# Edits to an antibody Fv against an Rrf2 family transcriptional regulator

The target was an Rrf2 family transcriptional regulator from unclassified Candidatus Riflebacteria: MFMKISTRSRYGLRIMVELAQNAGKGLISAETIAKKQEISEKYIHLLVGPLISAGLVRAVRGAQGGYEIARSSDNISALDVIAAIEGKTEPAPCLGQKFTCSRETDCATQDLWKTLASAVDNVLADCTLTSLMYRHRSKQEAAITYQI

The starting Fv had these heavy (HC) and light (LC) chains, each numbered sequentially: VH: QVQLVQSGAEVKKPGASVKVSCKASGYTFTNYRIHWVRQAPGQGLEWMGTIHPKYDLTNYAQKFQGRVSMTRDTSTSTVYMELSSLRYEDTAVYYCARKRKPDDPENLFGIFSPLDYWGQGTLVTVSS VL: QSVLTQPASVSGSPGQSITISCTGTSSDVVIMDYVSWYQQHPGKAPKLMIYEVSKRPSGVSSRFSGSKSGNTASLTISGLQAEDEADYYCFSYANVLTAVFGGGTKLTVL

Predicted structure:
């Protein structure tokens, strides 16, 4: 029901922060991202697929290829990144193959899960990549991962 | 120049609804959350709720839950606040205000930002 | 919900400094690190004067300053002028979704 914040989402946010920092400076390789963010190159290749499909990352193939941010960091939120990687969790558990599920489904608990999902979405929507970059520039003592 | 221009004053009867508009200009409309705040005559400011126009995400103060609806039209850069089942105590000036984006590394996530630009206000009078 | 408590009124003479307080009910419920202050003249919309406790937006006089001690934020106006006569509201968040205003303080310049 509620959005899952996984290692994939945490690393996806770190990849996007790195690309936002590199905006306007040309393409950046998976190897360079891997060194700066301490994420394996294999894992970066897994994560950039969904990010490209969501229109957040642009890839250029070839020997001189790499990645760049596809939109201004002011126009990308943590919600955009997490939704791209996790997919939107459907708040109604009876959708799809679950339409014939138990009549024990509690409409009151469904309202709780919708309320929680809305709260999480509202927080993530307010958190832009630009605000994450501000934190990075401030040389934060506490490493704040956007795990909400 | 950031501007928020609101619709004109309204007079309504108890039990009716009112819909106030707030047209934004001078910035990228979908990047900024809009809040609605009202002020009854001689009273303080009262927060009513918020809408994020990009995602159509809303949250309403408990006092107004069930009576307030906030919507937007991205093609005209306009937000709307509709208040139903009007009472005499709903007589107030209604403001829209824009949530400032963080420009400071200390404002974690941008969640707790202030309201930097305000509309001129819309007087709604509820009388029989 | 937490309440932000302000004095109903304060007064001062031209040239003096005055301070308006804003006290949260509990630090666990009201986020005092992000207090903002709004000035409102009669018949006009509020204007942002201070944000994040002590920061001034562009175009706001340096006579306005903000501070915080514990669960109390303060707005200080130095070199008080007649045009400073207005209502002043503190503002912050009770939680990540809910904003709250203080009750307001009427500043009278004698």

All structures and binding outcomes described here were computed rather than measured.

(1) HC N31→T with HC T58→N was predicted to be neutral relative to the parent, the best design so far, and was not kept. In CDR-H1, HC N31 had hydrogen-bonded to target N75, whereas threonine only packed against it. HC position 58 grazed target S118 and N122 with either side chain, and HC K54 lost its hydrogen bond to the target N75 backbone.

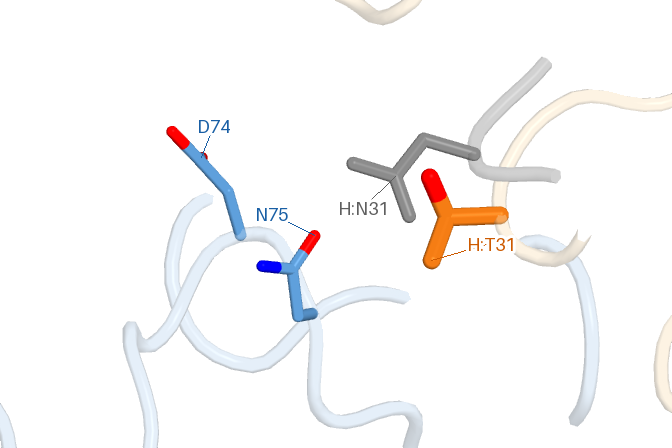
HC N31→T beside target D74 and N75, with the old side chain gray, the new one orange and target residues blue. Throughout, dashed lines are the polar contacts of just the one model drawn; the text goes by what most predictions agree on, which may be fewer bonds.

(2) HC N31→T alone scored level with the parent, which stayed in place. Packing again replaced the hydrogen bond to target N75, suggesting that this bond mattered little.

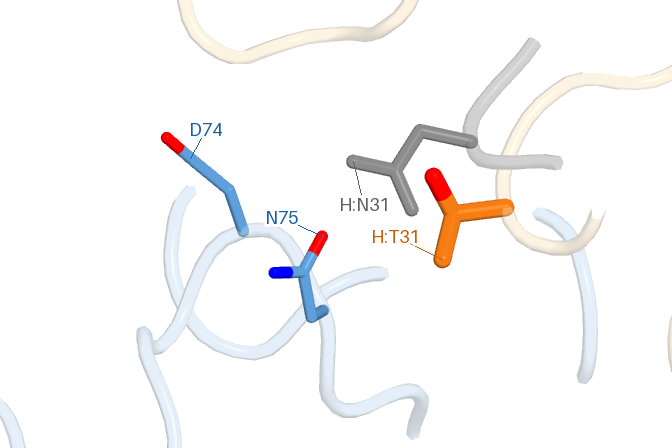
HC N31→T with target D74 and N75.

(3) HC H52→F was expected to give a stronger binder and was carried forward. Both rings lay against target A125 from CDR-H2, and HC K101 gained a hydrogen bond to target N75. A nonpolar phenyl ring may suit the alanine methyl group better than a polar imidazole does.

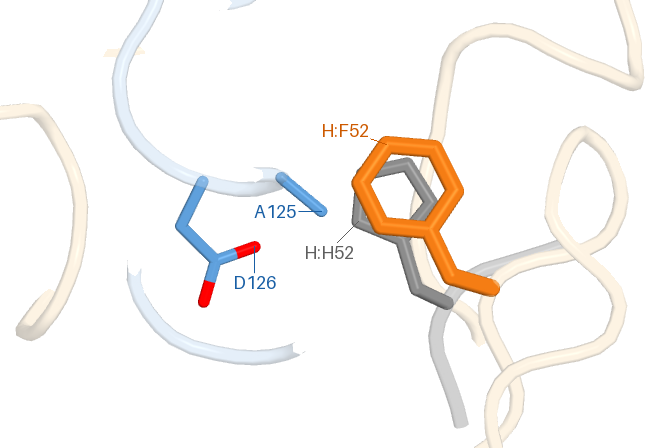
HC H52→F with target A125 and D126.

(4) The mutant with HC R33→I and HC K54→L scored far below the parent. HC R33 had hydrogen-bonded to the side chain and backbone of target N122 and formed a salt bridge with target D126. HC K54, though near the like charge of target R71, had paired with target D80 and bonded to the target N75 backbone. The mutant could not be placed reliably on the target. Depriving two aspartates of their partners was a likely cause, but neither edit was tested alone.

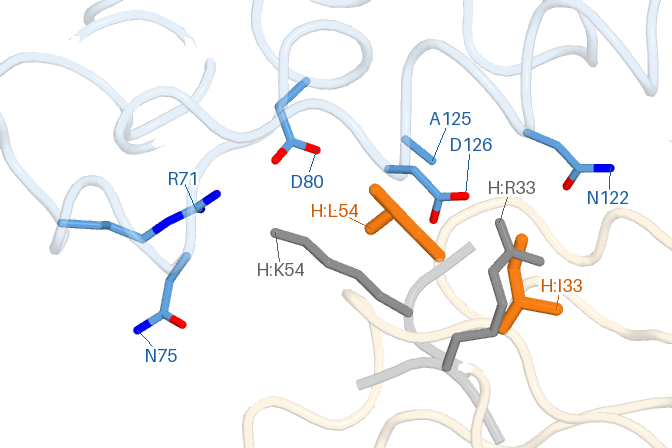
HC R33→I and HC K54→L with target R71, N75, D80, N122, A125 and D126.

(5) Combining HC N31→T with HC L108→P was predicted to be beneficial, and both edits entered the parent. In CDR-H3, leucine had made no lasting contact, whereas proline rested on target Y134 and R135, although HC F109 lost its packing on target L132. HC T31 preserved both the hydrogen bond and the packing with target N75. Since the threonine edit had been neutral earlier, the proline ring's fit against this helix was the likelier source of the gain, though it was not tested alone.

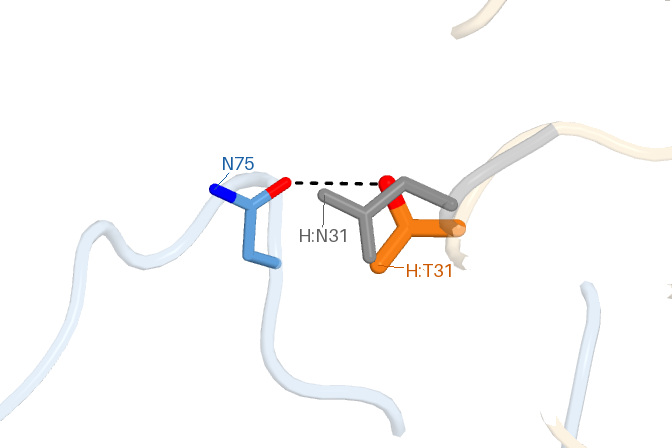
HC N31→T with target N75.

(6) HC L57→F with HC D103→L was predicted to be harmless but brought no gain, so the parent stood. HC L57 had packed against target D121 and N122, and phenylalanine also reached target L79 and A125. HC position 103 only brushed target Y134 in either form. Packing was added between HC R33 and target D126 and between LC V96 and target A119, so the contacts did not explain the flat result.

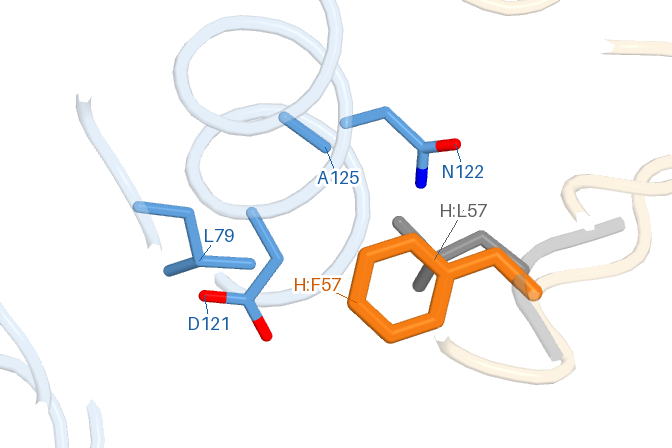
HC L57→F with target L79, D121, N122 and A125.

(7) The HC K99→R mutant was inferior by the score. Both side chains formed a salt bridge from CDR-H3 to target D126, while HC T31 lost its hydrogen bond to target N75. Charge alone apparently did not suffice, and the bulkier guanidinium group may have fitted less well.

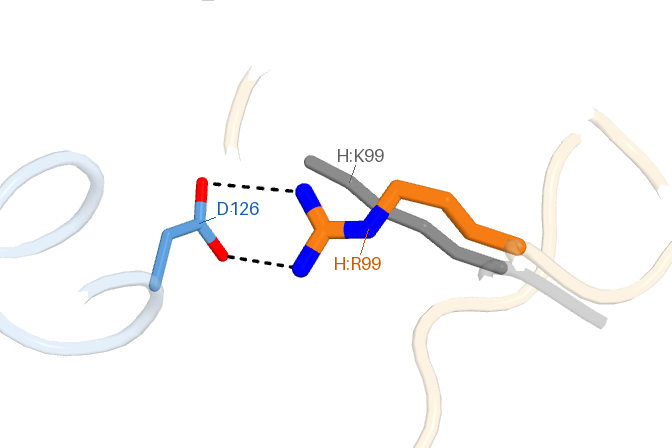
HC K99→R with target D126.

(8) With HC Y55→R, the Fv was expected to be a much weaker binder. The CDR-H2 tyrosine had hydrogen-bonded to target S77 and D80 and packed against target L79, D80 and A125. Arginine kept the L79 contact and formed a salt bridge with D80. That ion pair seemed a poor substitute for a ring and hydroxyl serving the nonpolar and polar parts of the site at once.

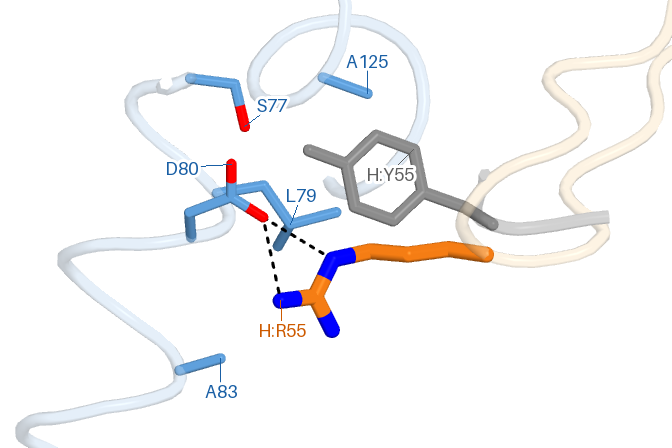
HC Y55→R with target S77, L79, D80, A83 and A125.

(9) HC K101→N together with HC P105→M was predicted to be deleterious. HC K101 had hydrogen-bonded to target N75 and the target D74 backbone, but the shorter asparagine held no stable contact. Methionine lay against target Y134, R137 and S138, where proline had only grazed Y134, and HC F109 regained target L132. The added packing may not have offset the lost bonds.

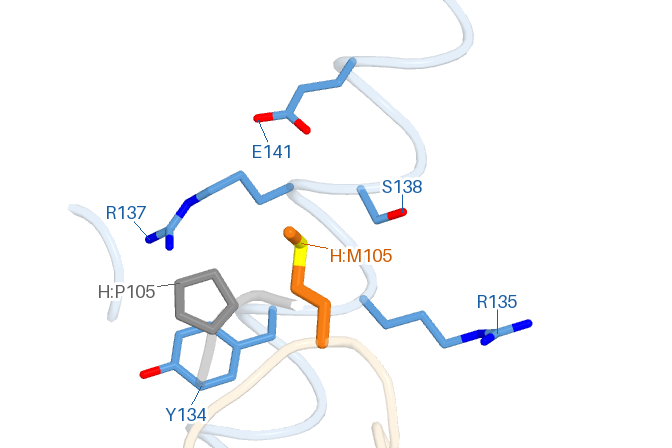
HC P105→M with target Y134, R135, R137, S138 and E141.

(10) The mutant carrying HC L57→F and HC N107→S scored above the parent and replaced it. Phenylalanine again extended the leucine's contacts with target D121 and N122 to target L79 and A125, and HC F52 gained packing on target D126. HC position 107 had no persistent contact before or after. Broader coverage by the ring was a plausible contributor, but the same ring contacts had brought no gain in mutant 6, so neither edit could be credited alone.

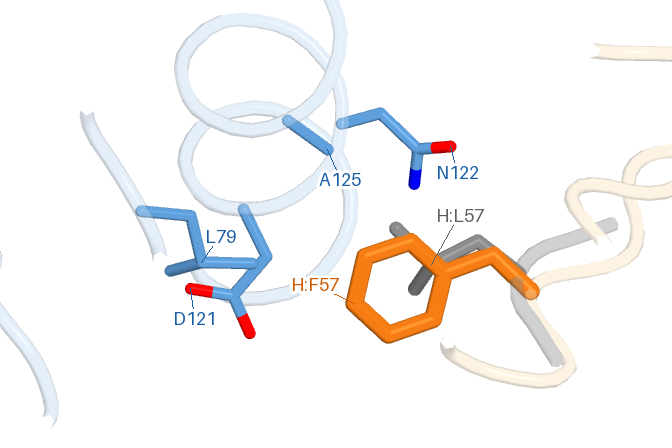
HC L57→F with target L79, D121, N122 and A125.

(11) HC N59→V with HC G110→W was predicted to be harmful. Valine could not reproduce the asparagine's hydrogen bond to target N122 and scarcely met that residue. Where glycine had only skimmed target D126, tryptophan bonded to the target V123 backbone and packed against target D126, C127 and S131. The lost bond or the loss of glycine's backbone freedom may have outweighed these additions.

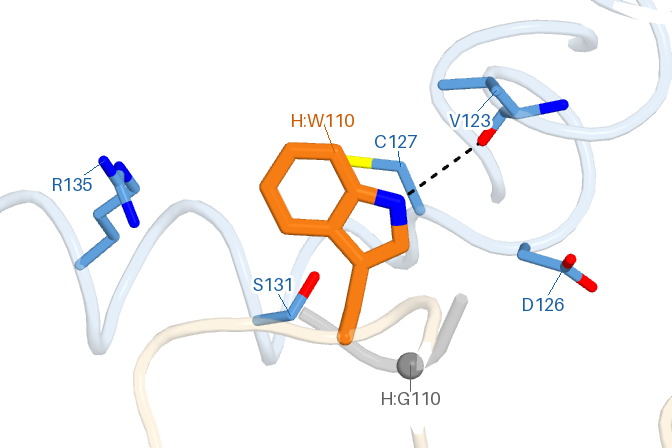
HC G110→W with target V123, D126, C127, S131 and R135.

(12) HC Y55→H scored below the parent. Histidine retained only the packing on target L79, giving up the hydrogen bonds to target S77 and D80 and the packing on target D80 and A125. HC K54 also lost its bond to the target N75 backbone, while HC K101 gained contact with target T128. The smaller ring probably could not span the site as tyrosine did.

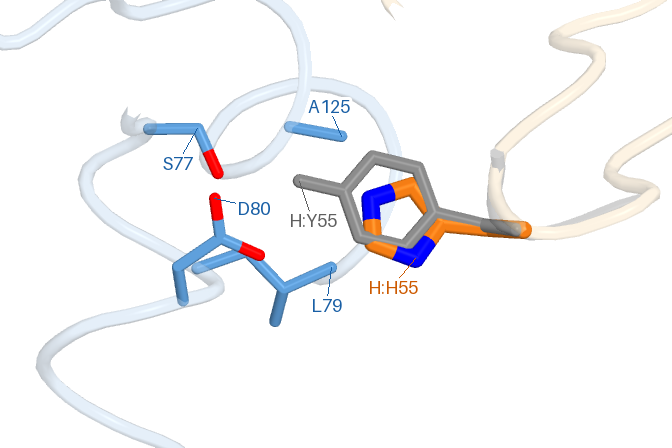
HC Y55→H with target S77, L79, D80 and A125.

(13) Pairing HC K54→N with HC P105→I was expected to yield a weaker binder. Asparagine removed the positive charge near target R71, but also the salt bridge to target D80 and the bond to the target N75 backbone. Isoleucine turned a marginal contact with target Y134 into packing on Y134 and S138. As in mutant 9, more packing here apparently failed to make up for a lysine's polar contacts.

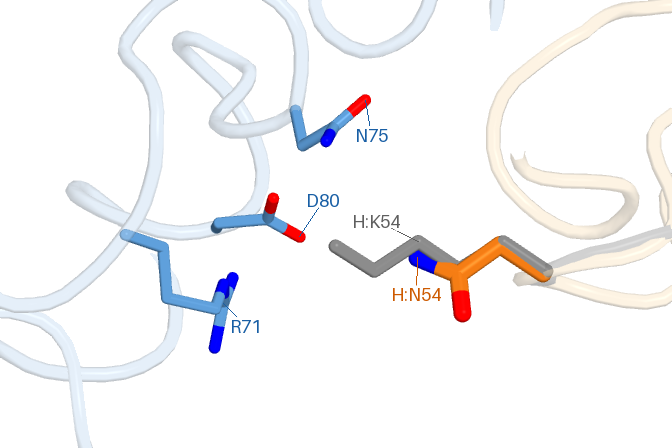
HC K54→N with target R71, N75 and D80.

(14) HC K101→Q was predicted to be deleterious. Glutamine lost the hydrogen bonds to target D74 and N75 and made only glancing contact with target D74 and T128. New backbone hydrogen bonds, from HC S107 to target R135 and from HC G110 to target D126, did not compensate. This single edit suggested that the target loop favored lysine's reach and charged amine.

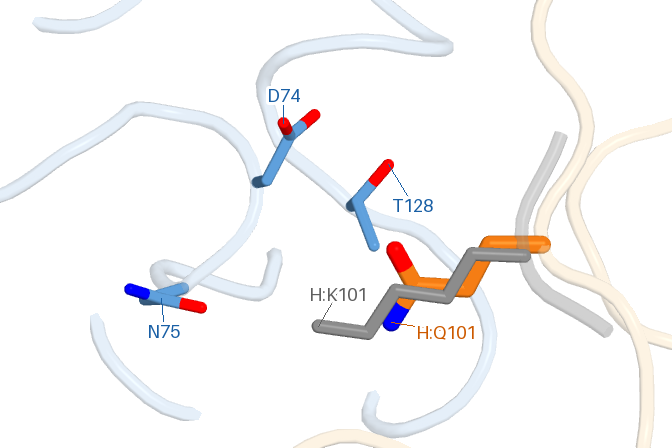
HC K101→Q with target D74, N75 and T128.

(15) HC D104→Y with LC L97→W was inferior to the parent by the score. HC position 104 remained at the fringe of target Y134. In CDR-L3, tryptophan kept the leucine's contacts with target A119 and N122 and added target S118, but HC Y55 lost its packing on target D80. The extra bulk may have shifted the interface, though the contacts did not show which edit was responsible.

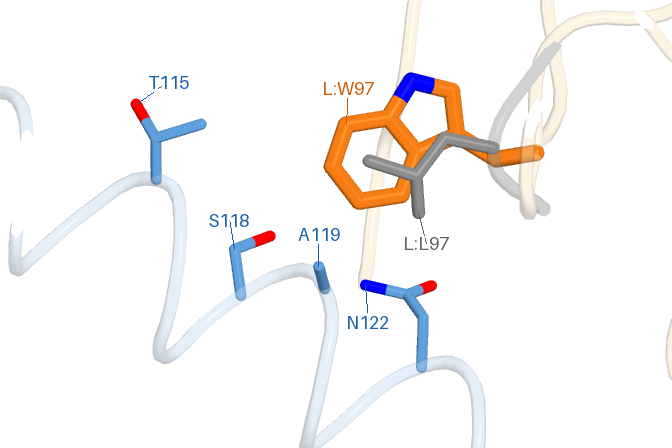
LC L97→W with target T115, S118, A119 and N122.

(16) The mutant with HC I111→E and LC V96→L scored below the parent. HC I111 had packed against target V123, whereas glutamate only brushed target D126, itself acidic. LC position 96 kept its contact with V123. Also lost were the HC N59 bond to target N122 and the packing of HC F52 on target D126 and of LC L97 on target A119. Trading a nonpolar contact for a charge near an aspartate was a plausible cause, although the edits were not separated.

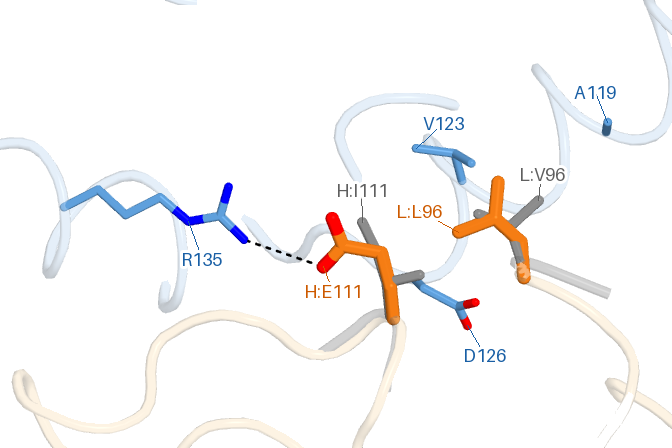
LC V96→L and HC I111→E with target A119, V123, D126 and R135.

The best design was mutant 10, carrying HC N31→T, H52→F, L57→F, N107→S and L108→P. It scored far above the starting Fv, and its interface was predicted with confidence.

Its sequence was: VH: QVQLVQSGAEVKKPGASVKVSCKASGYTFTTYRIHWVRQAPGQGLEWMGTIFPKYDFTNYAQKFQGRVSMTRDTSTSTVYMELSSLRYEDTAVYYCARKRKPDDPESPFGIFSPLDYWGQGTLVTVSS VL: QSVLTQPASVSGSPGQSITISCTGTSSDVVIMDYVSWYQQHPGKAPKLMIYEVSKRPSGVSSRFSGSKSGNTASLTISGLQAEDEADYYCFSYANVLTAVFGGGTKLTVL

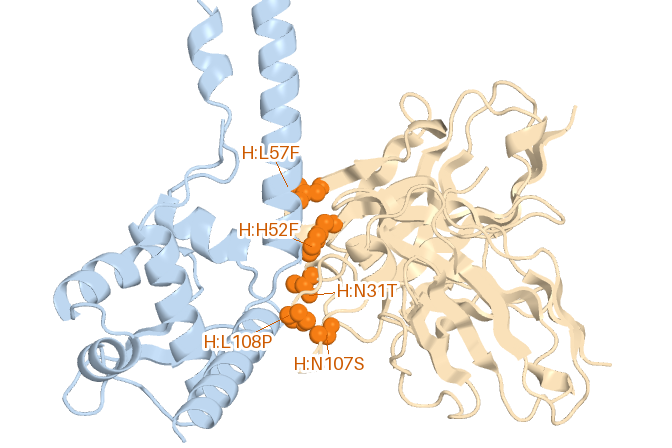
The whole final complex, with the target pale blue, the binder pale orange and side chains that differ from the start as orange spheres.

The predictions favored a binder that met the target's two interface aspartates with positive charge: HC R33 and HC K99 at target D126, and HC K54 at target D80. They also favored tyrosine at HC 55, bonding to target S77 and D80 while covering L79 and A125, and lysine at HC 101 for target D74 and N75. HC N59 supplied a further hydrogen bond to target N122, and HC 31 accepted asparagine or threonine.

Around these polar contacts, the favored design had phenylalanines at HC 52 and 57 near target A125, HC P108 and F109 against target R135, and aliphatic side chains at HC 111, LC 96 and LC 97 along target V123 and A119. The predictions argued against replacing HC Y55 or the basic residues, even with arginine at HC 99. On the weaker evidence of paired edits, they also disfavored an acid at HC 111 and tryptophan at HC 110 or LC 97. Extra packing was not rewarded when it came at the cost of the main hydrogen bonds and salt bridges.